# Substitutions in a minibinder against a head decoration protein

The target is the head decoration protein from Rhodospirillales.

Target sequence: MLDVQTYDPNELFTGSFPRHTQPMTIAAGQTLAALSVLGRETDTGALKLSDAGAADGSETPVAILLAATDTTGGAAQAPVYLAGCFNPELLVFGPGHDAATVKAAFLGTPMFLRAPL

Starting binder sequence: SMKERLEFVKEWDKFEERFVKIMRERGEKGIEEAKKVQNLMDKLYQKAPKYGKKKVLKVMKEALNLLEENPGAEAFLEAVDKFMAEQ

Modelled complex:
Amino acid sequence: MLDVQTYDPNELFTGSFPRHTQPMTIAAGQTLAALSVLGRETDTGALKLSDAGAADGSETPVAILLAATDTTGGAAQAPVYLAGCFNPELLVFGPGHDAATVKAAFLGTPMFLRAPL
Amino acid sequence: SMKERLEFVKEWDKFEERFVKIMRERGEKGIEEAKKVQNLMDKLYQKAPKYGKKKVLKVMKEALNLLEENPGAEAFLEAVDKFMAEQ
């Protein structure tokens, strides 16, 4: 962490890149922890836990969930981060993803991952 | 490709580690300059697919040499700003 005044390994934001949040539809049937890394289904636009083995578009991480969200009763809107710089040690990764794969997927987007030091 | 992206990320992580080491030696006096450098590194990182990953790695290596060789961040900031303006 280069911000020595606010350095905290438990801090979610590890850089000053502007954050952007927006409500988005979470696919039905999800039980998601806060800070789950989400992919988007191409056909519906709905978000779900990004599984690298998926083939519906959601295999590619695009967003980070703000708060725990349960859609077992049906799809619902929930706020997600679409921009910012985040501590990957606090994120919840789906199958086949880790900090490196998500960081590589975010390359060229306003989503950054940076570990605290 | 994902392989190329992962290779770029691996090299970029080495640059971030080097940047942290340089700025830690400057302590609290360098905090404001470190924020400026980090913001510009983030902008260049974000643009790397557009500018060319190899070109971005080269300019960052050179810019970090300037950061290490000078007491402030002005040389780093000028070199990266000039590169970005030329794209």

All structures and binding effects here are computed estimates, untested by experiment.

## Leucine in place of Met2

If the binder takes on leucine in place of Met2, its engagement with the target will likely be impaired. Met2, in helix 1, only grazes target Ala104, yet the mutant has no reliably modeled binding position. So faint a contact does not explain the loss. The starting design remains the template, the best design so far, on which each mutant is built and against which it is judged.

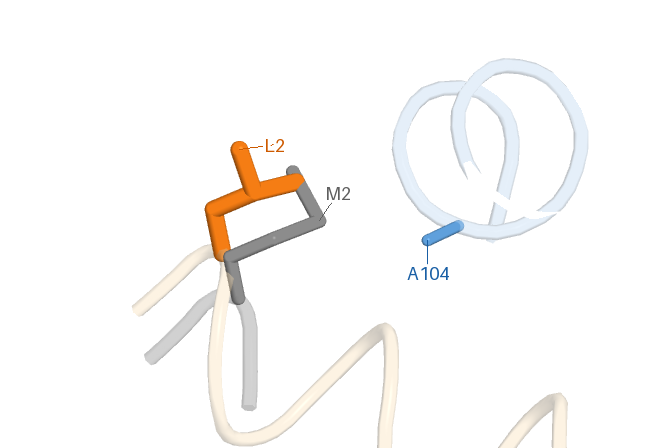
Leucine (orange) in place of binder Met2 (gray), with target Ala104 (blue). In every panel, a dashed line is a polar contact in that particular model; only those that persist from model to model count as bonds in the text.

## Asparagine in place of Glu28

For the binder carrying asparagine in place of Glu28, predicted association is on par with the template. The helix 2 glutamate merely brushes target Gln5, and asparagine makes no lasting contact, suggesting that this charge contributes little. The template keeps Glu28.

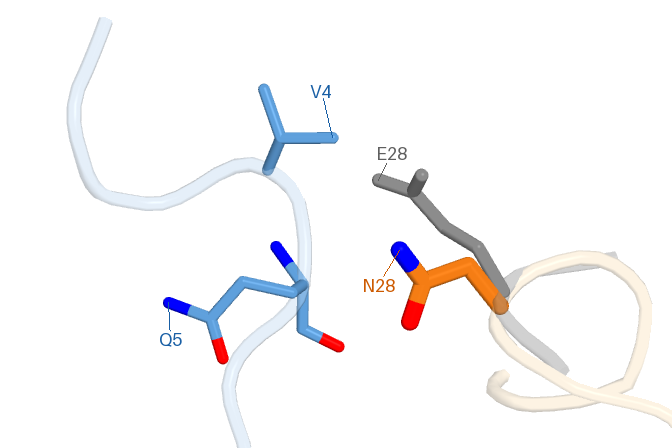
Asparagine in place of binder Glu28, with target Val4 and Gln5 and the old binder superimposed on the new pose.

## Aspartate in place of Lys35

Here aspartate in place of Lys35 is examined, and predicted binding is greatly enhanced. Neither side chain at this helix 2 position touches the target steadily, and binder Tyr45 loses its packing against target Lys103, so the contacts do not explain the gain. Reversing the charge may improve longer-range electrostatics. This mutant becomes the template.

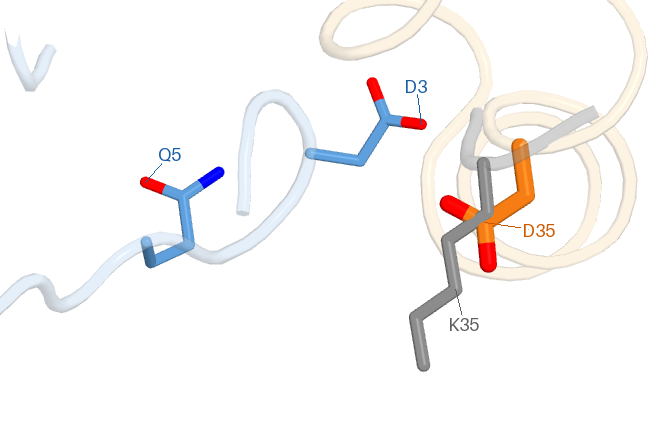
Aspartate in place of binder Lys35, with target Asp3 and Gln5.

## Methionine in place of Arg5 and valine in place of Ile31

This mutant has methionine in place of Arg5 and valine in place of Ile31, which appear to impair modeled binding severely. Arg5, in helix 1, hydrogen-bonds to the target backbone at Ala104, Ala105 and Leu107, while Ile31, in helix 2, scarcely reaches target Asp3. The mutant cannot be placed with confidence. Methionine's side chain cannot donate those bonds, a plausible cause, although the substitutions are not separated here. Neither is kept.

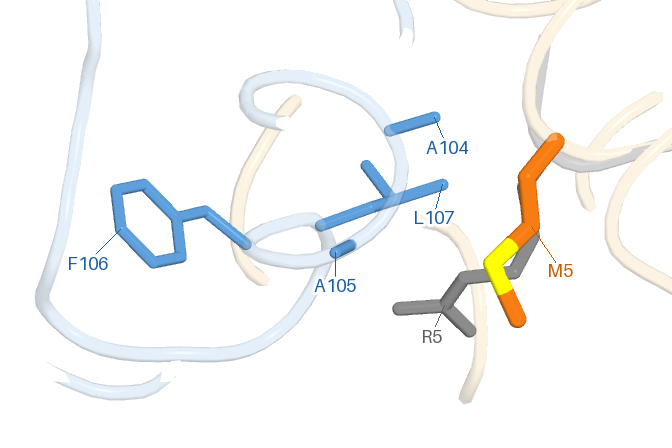
Methionine in place of binder Arg5, with target Ala104 through Leu107.

## Glutamate in place of Val20

With glutamate in place of Val20, the binder is expected to hold the target less firmly. Both side chains reach from helix 1 to target Leu117. Since the contact survives, the cost may come from setting a negative charge beside a nonpolar residue. The template is unchanged.

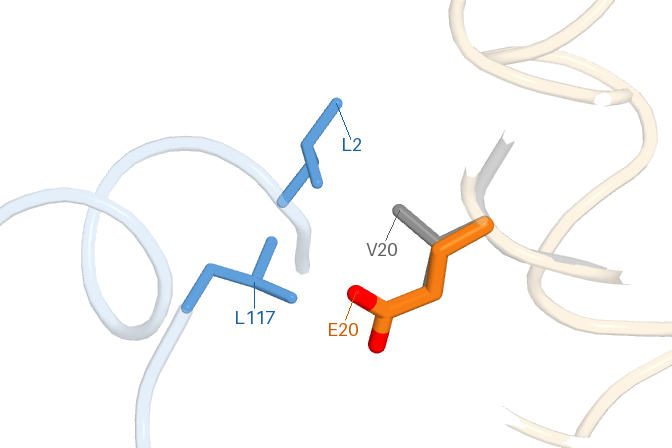
Glutamate in place of binder Val20, with target Leu2 and Leu117.

## Valine in place of Arg5

If the binder takes on valine in place of Arg5, its predicted engagement is sharply impaired. No dependable complex emerges. Besides bonding to the backbone, arginine lies against target Ala104 and Leu107. Valine is short and, like methionine, lacks a side-chain donor, suggesting that this position needs both reach and hydrogen bonding. Arg5 stays.

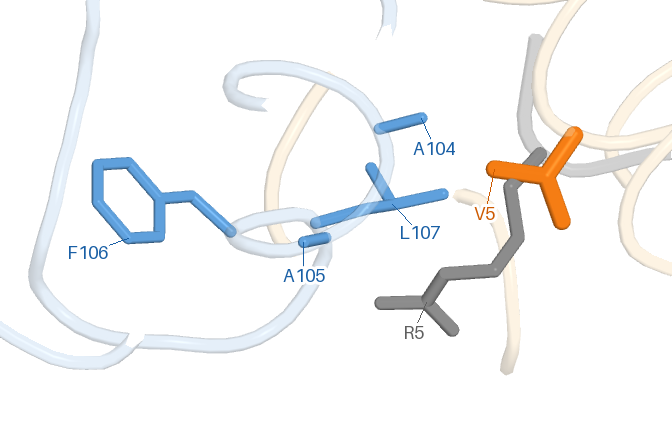
Valine in place of binder Arg5, with target Ala104 through Leu107.

## Glutamine in place of Asp13

For the binder carrying glutamine in place of Asp13, computed association is strongly disfavored relative to the template. Asp13, in helix 1, forms a salt bridge with target Lys103, whereas the mutant's placement is uncertain. A neutral amide cannot supply that charge pairing, which probably explains the loss. Asp13 stays.

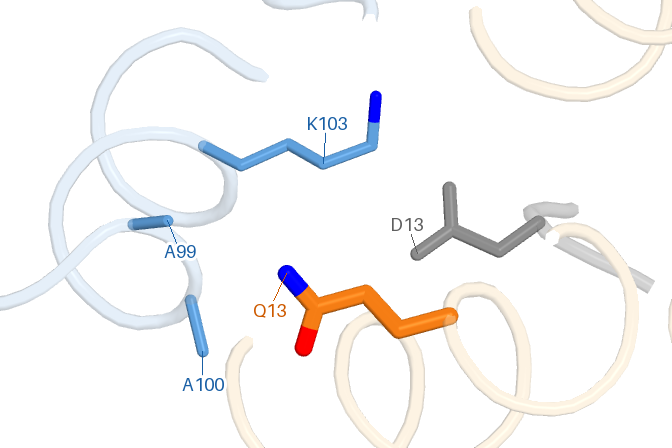
Glutamine in place of binder Asp13, with target Ala99, Ala100 and Lys103.

## Arginine in place of Lys53

Here arginine in place of Lys53 is examined, and modeled binding is diminished. The helix 3 lysine rests against target Leu107, which arginine only skims. Charge is conserved, so the broader guanidinium group may simply fit less well. The template keeps lysine.

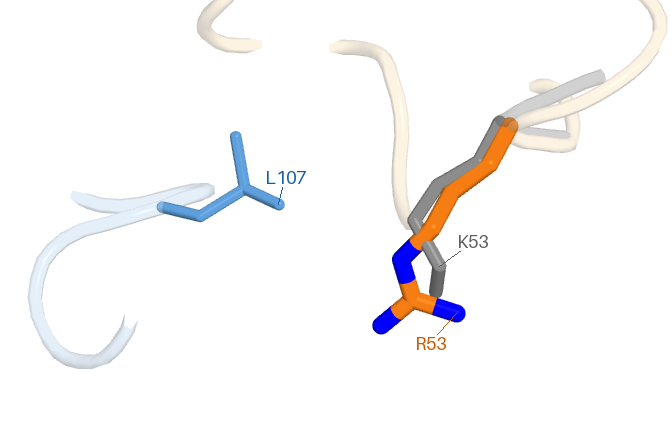
Arginine in place of binder Lys53, with target Leu107.

## Phenylalanine in place of Leu6

What is modeled in this case is phenylalanine in place of Leu6, and it appears to impair binding. The helix 1 leucine sits against target Ala100 and Ala104. Phenylalanine keeps these and adds target Thr101, but binder Arg5 loses its packing against Ala104. The larger ring may crowd its neighbor on this target helix. Leu6 stays.

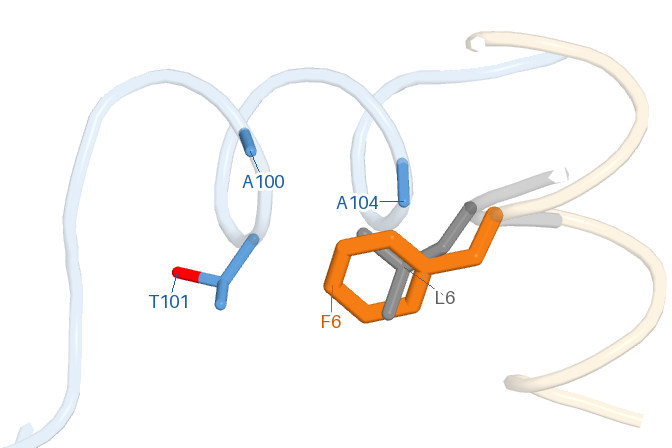
Phenylalanine in place of binder Leu6, with target Ala100, Thr101 and Ala104.

## Glutamate in place of Gln46

With glutamate in place of Gln46, the binder is predicted to hold the target far more firmly. The helix 2 glutamine lies against target Thr109 and Phe112, and glutamate also meets target Pro110. The binder shifts, and in its new position Glu16 forms a salt bridge with target Lys103, Asp35 hydrogen-bonds to target Ser16, and Tyr45 bonds to the backbone of target Lys103.

Glutamate is close to glutamine in size and forms no salt bridge here, so its charge may help by reseating the interface as a whole. This mutant becomes the template.

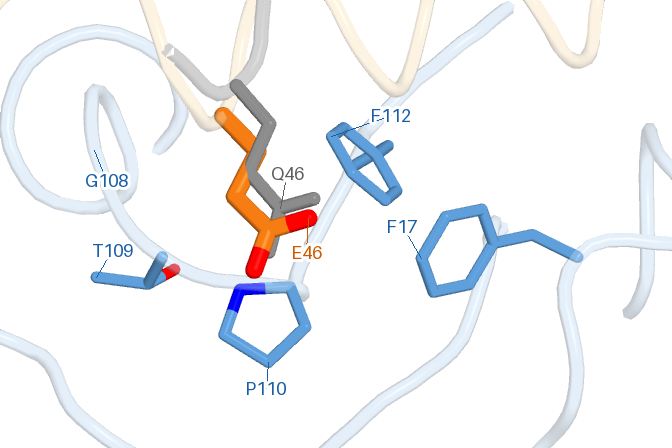
Glutamate in place of binder Gln46, with target Phe17, Gly108, Thr109, Pro110 and Phe112.

## Glutamate in place of Asp35

If the binder takes on glutamate in place of Asp35, its engagement is expected to weaken. Both acids hydrogen-bond to target Ser16, so the contacts do not distinguish them. The longer, more flexible glutamate may be costlier to hold in position. Asp35 stays.

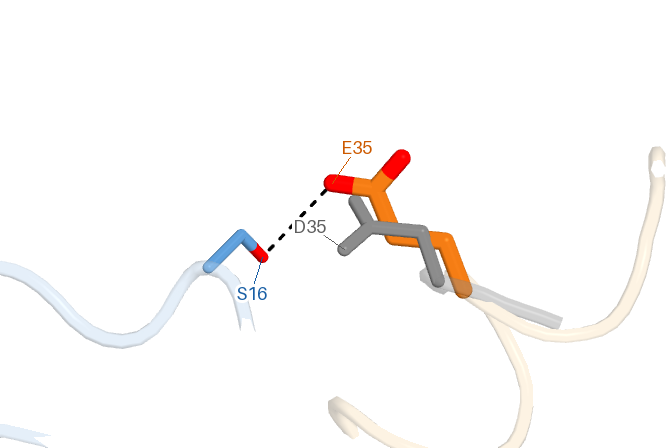
Glutamate in place of binder Asp35, with target Ser16.

## Lysine in place of Glu46

For the binder carrying lysine in place of Glu46, predicted association is heavily disfavored relative to the template. Glutamate fits against target Thr109, Pro110 and Phe112, while the mutant finds no convincing bound arrangement. Together with glutamate's advantage over glutamine, this suggests a preference for negative charge here. Glu46 stays.

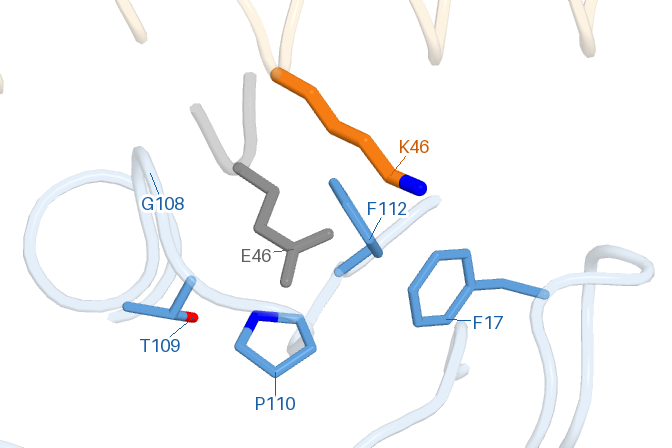
Lysine in place of binder Glu46, with target Phe17, Gly108, Thr109, Pro110 and Phe112.

## Leucine in place of Asp42

Here leucine in place of Asp42 is examined, and computed binding is essentially unaffected. The helix 2 aspartate touches target Phe112 and forms a salt bridge with target Arg114. Leucine gives up the bridge and nestles among target Phe17, Cys85 and Phe112. Binder Asp35 also gains a bond to the target's Ser16 backbone, while binder Lys53 loses its packing against target Leu107. Nonpolar contact plausibly offsets the lost charge pair. The template keeps Asp42.

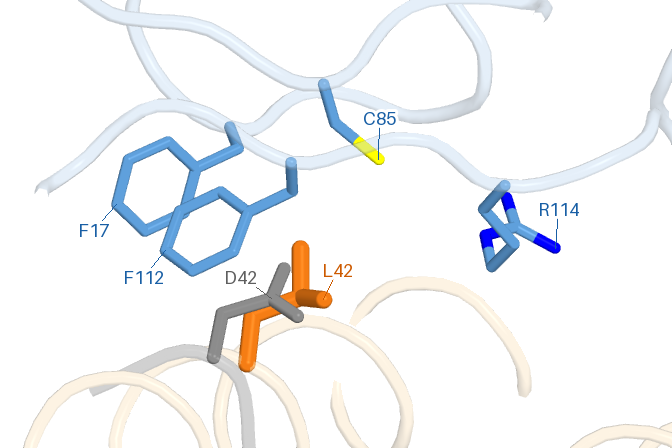
Leucine in place of binder Asp42, with target Phe17, Cys85, Phe112 and Arg114.

## Aspartate in place of Glu16 and arginine in place of Val20

Modeled in this case are aspartate in place of Glu16 and arginine in place of Val20, and together they appear to enhance binding. Both helix 1 positions keep their partners: aspartate forms salt bridges with target Lys103 and Arg114, and arginine lies against target Leu117.

Elsewhere, binder Val9 gains contact with target Ala100, binder Arg24 reaches Leu117, and binder Asp35 bonds to the target's Ser16 backbone, although binder Lys53 slips from target Leu107. The benefit may lie in this broader fit, but neither substitution can be credited alone. Both enter the template.

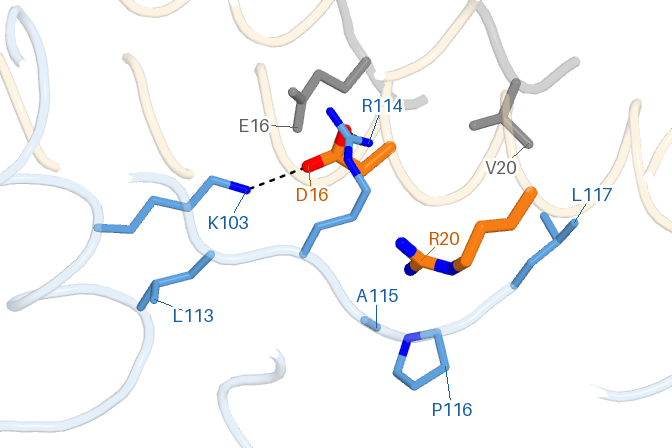
Aspartate in place of binder Glu16 and arginine in place of Val20, with target Lys103 and Leu113 through Leu117.

## Methionine in place of Lys53

With methionine in place of Lys53, the binder is expected to hold the target less firmly. Either residue only grazes target Leu107. The losses lie elsewhere: binder Val9 leaves target Ala100, binder Asp16 loses its bridge to target Lys103, and binder Asp35 loses its bond to the target's Ser16 backbone. Lysine may therefore help indirectly, through the binder's seating, and it stays.

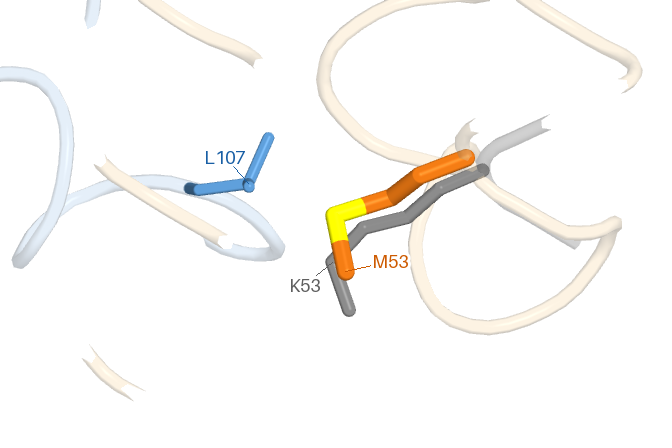
Methionine in place of binder Lys53, with target Leu107.

## Glutamate in place of Asp13 and lysine in place of Asp35

If the binder takes on glutamate in place of Asp13 and lysine in place of Asp35, its predicted engagement is greatly impaired. The salt bridge from position 13 to target Lys103 fades to a light touch, and position 35 loses its hydrogen bonds and packing with target Ser16. Binder Asp16 also loses its salt bridges.

Binder Arg20 trades target Leu117 for backbone bonds to target Ala115 and Pro116, and binder Met2 meets target Ala105, but these evidently do not compensate. Either substitution could contribute to the loss, and neither is kept.

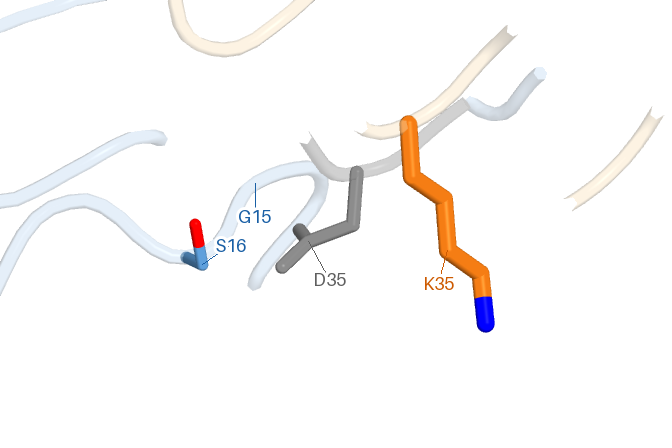
Lysine in place of binder Asp35, with target Gly15 and Ser16.

## Glutamate in place of Asp16 and lysine in place of Gln38

For the binder carrying glutamate in place of Asp16 and lysine in place of Gln38, modeled association is strongly disfavored relative to the template. Position 16 still touches target Arg114 but loses its salt bridges. Gln38, in helix 2, hydrogen-bonds to the target's Thr14 backbone and, through its own backbone, to Arg114. Lysine loses these bonds and sets a positive charge against that arginine.

Binder Leu6 and Arg24 also lose target Ala100 and Leu117, respectively, and binder Asp35 loses its bond to the target's Ser16 backbone. Repulsion is a plausible contributor, though neither substitution is isolated. The template is unchanged.

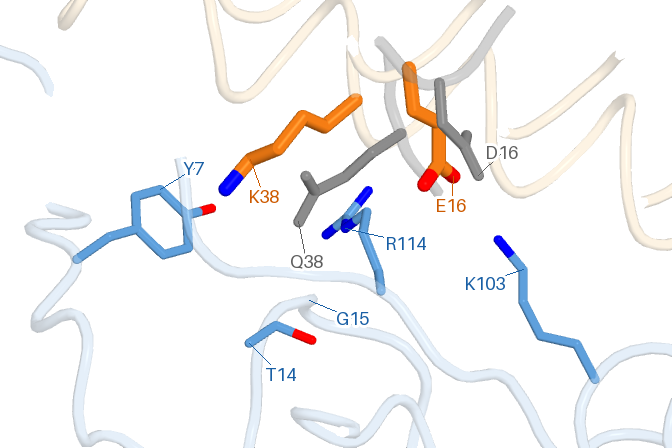
Lysine in place of binder Gln38 and glutamate in place of Asp16, with target Tyr7, Thr14, Gly15, Lys103 and Arg114.

## Phenylalanine in place of Gly27

Here phenylalanine in place of Gly27 is examined, and predicted binding is greatly diminished. Neither residue in this binder loop contacts the target consistently. Yet binder Val9 loses target Ala100, binder Arg24 loses target Leu117, and binder Asp35 no longer bonds to the target's Ser16 backbone. Glycine permits backbone angles that other residues resist, so replacing it may disturb the flanking helices. Gly27 stays.

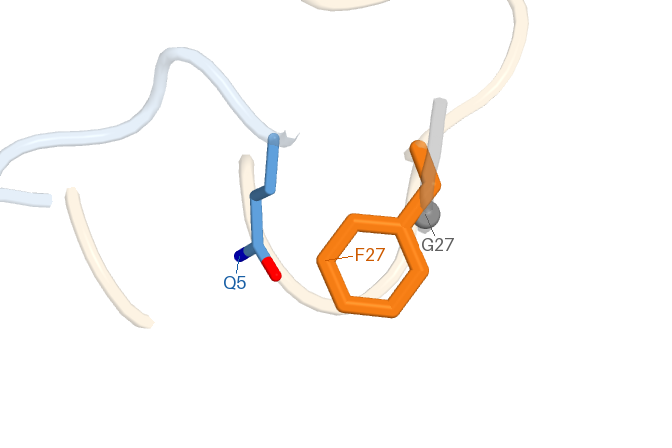
Phenylalanine in place of binder Gly27, with target Gln5.

## The resulting design and the target's preferences

The best design carries aspartate in place of Glu16, arginine in place of Val20, aspartate in place of Lys35 and glutamate in place of Gln46. It is predicted to bind far better than the starting design, and its interface is modeled with confidence.

Final binder sequence: SMKERLEFVKEWDKFDERFRKIMRERGEKGIEEADKVQNLMDKLYEKAPKYGKKKVLKVMKEALNLLEENPGAEAFLEAVDKFMAEQ

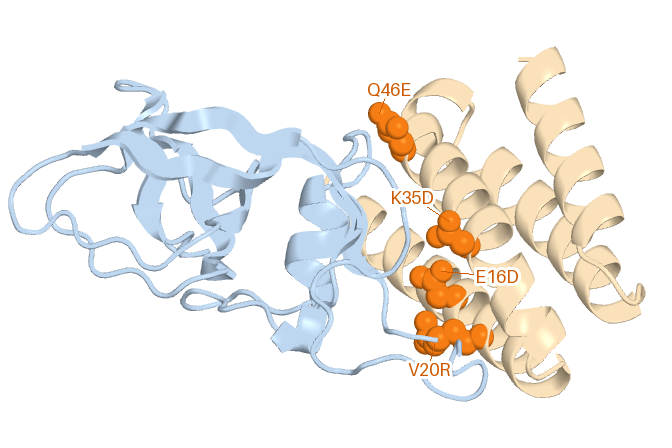
The final complex, with the target pale blue, the binder pale orange and side chains that differ from the start as orange spheres.

On binder helix 1, the predictions favor arginine at position 5 to bond to the target backbone at Ala104 and Leu107, and leucine at 6 against target Ala100 and Ala104. They favor short acids at 13 and 16, facing target Lys103 and Arg114, and arginine at 20 beside target Leu117, although Asp16 and Arg20 show their benefit only as a pair.

On helix 2, they favor aspartate at 35 for target Ser16, a neutral hydrogen-bonding glutamine at 38, and glutamate at 46 against target Thr109, Pro110 and Phe112. Position 42 accepts either aspartate or leucine. Binder Phe8, Tyr45 and Pro49 cover target Leu107, but alternatives there are untested.

The predictions disfavor nonpolar residues at binder position 5, an aromatic ring at 6, loss of charge at 13, an acid at 20, and positive charge at 35, 46 and probably 38. They also favor keeping Met2, Gly27 and Lys53, even though these binder residues make little or no direct contact with the target.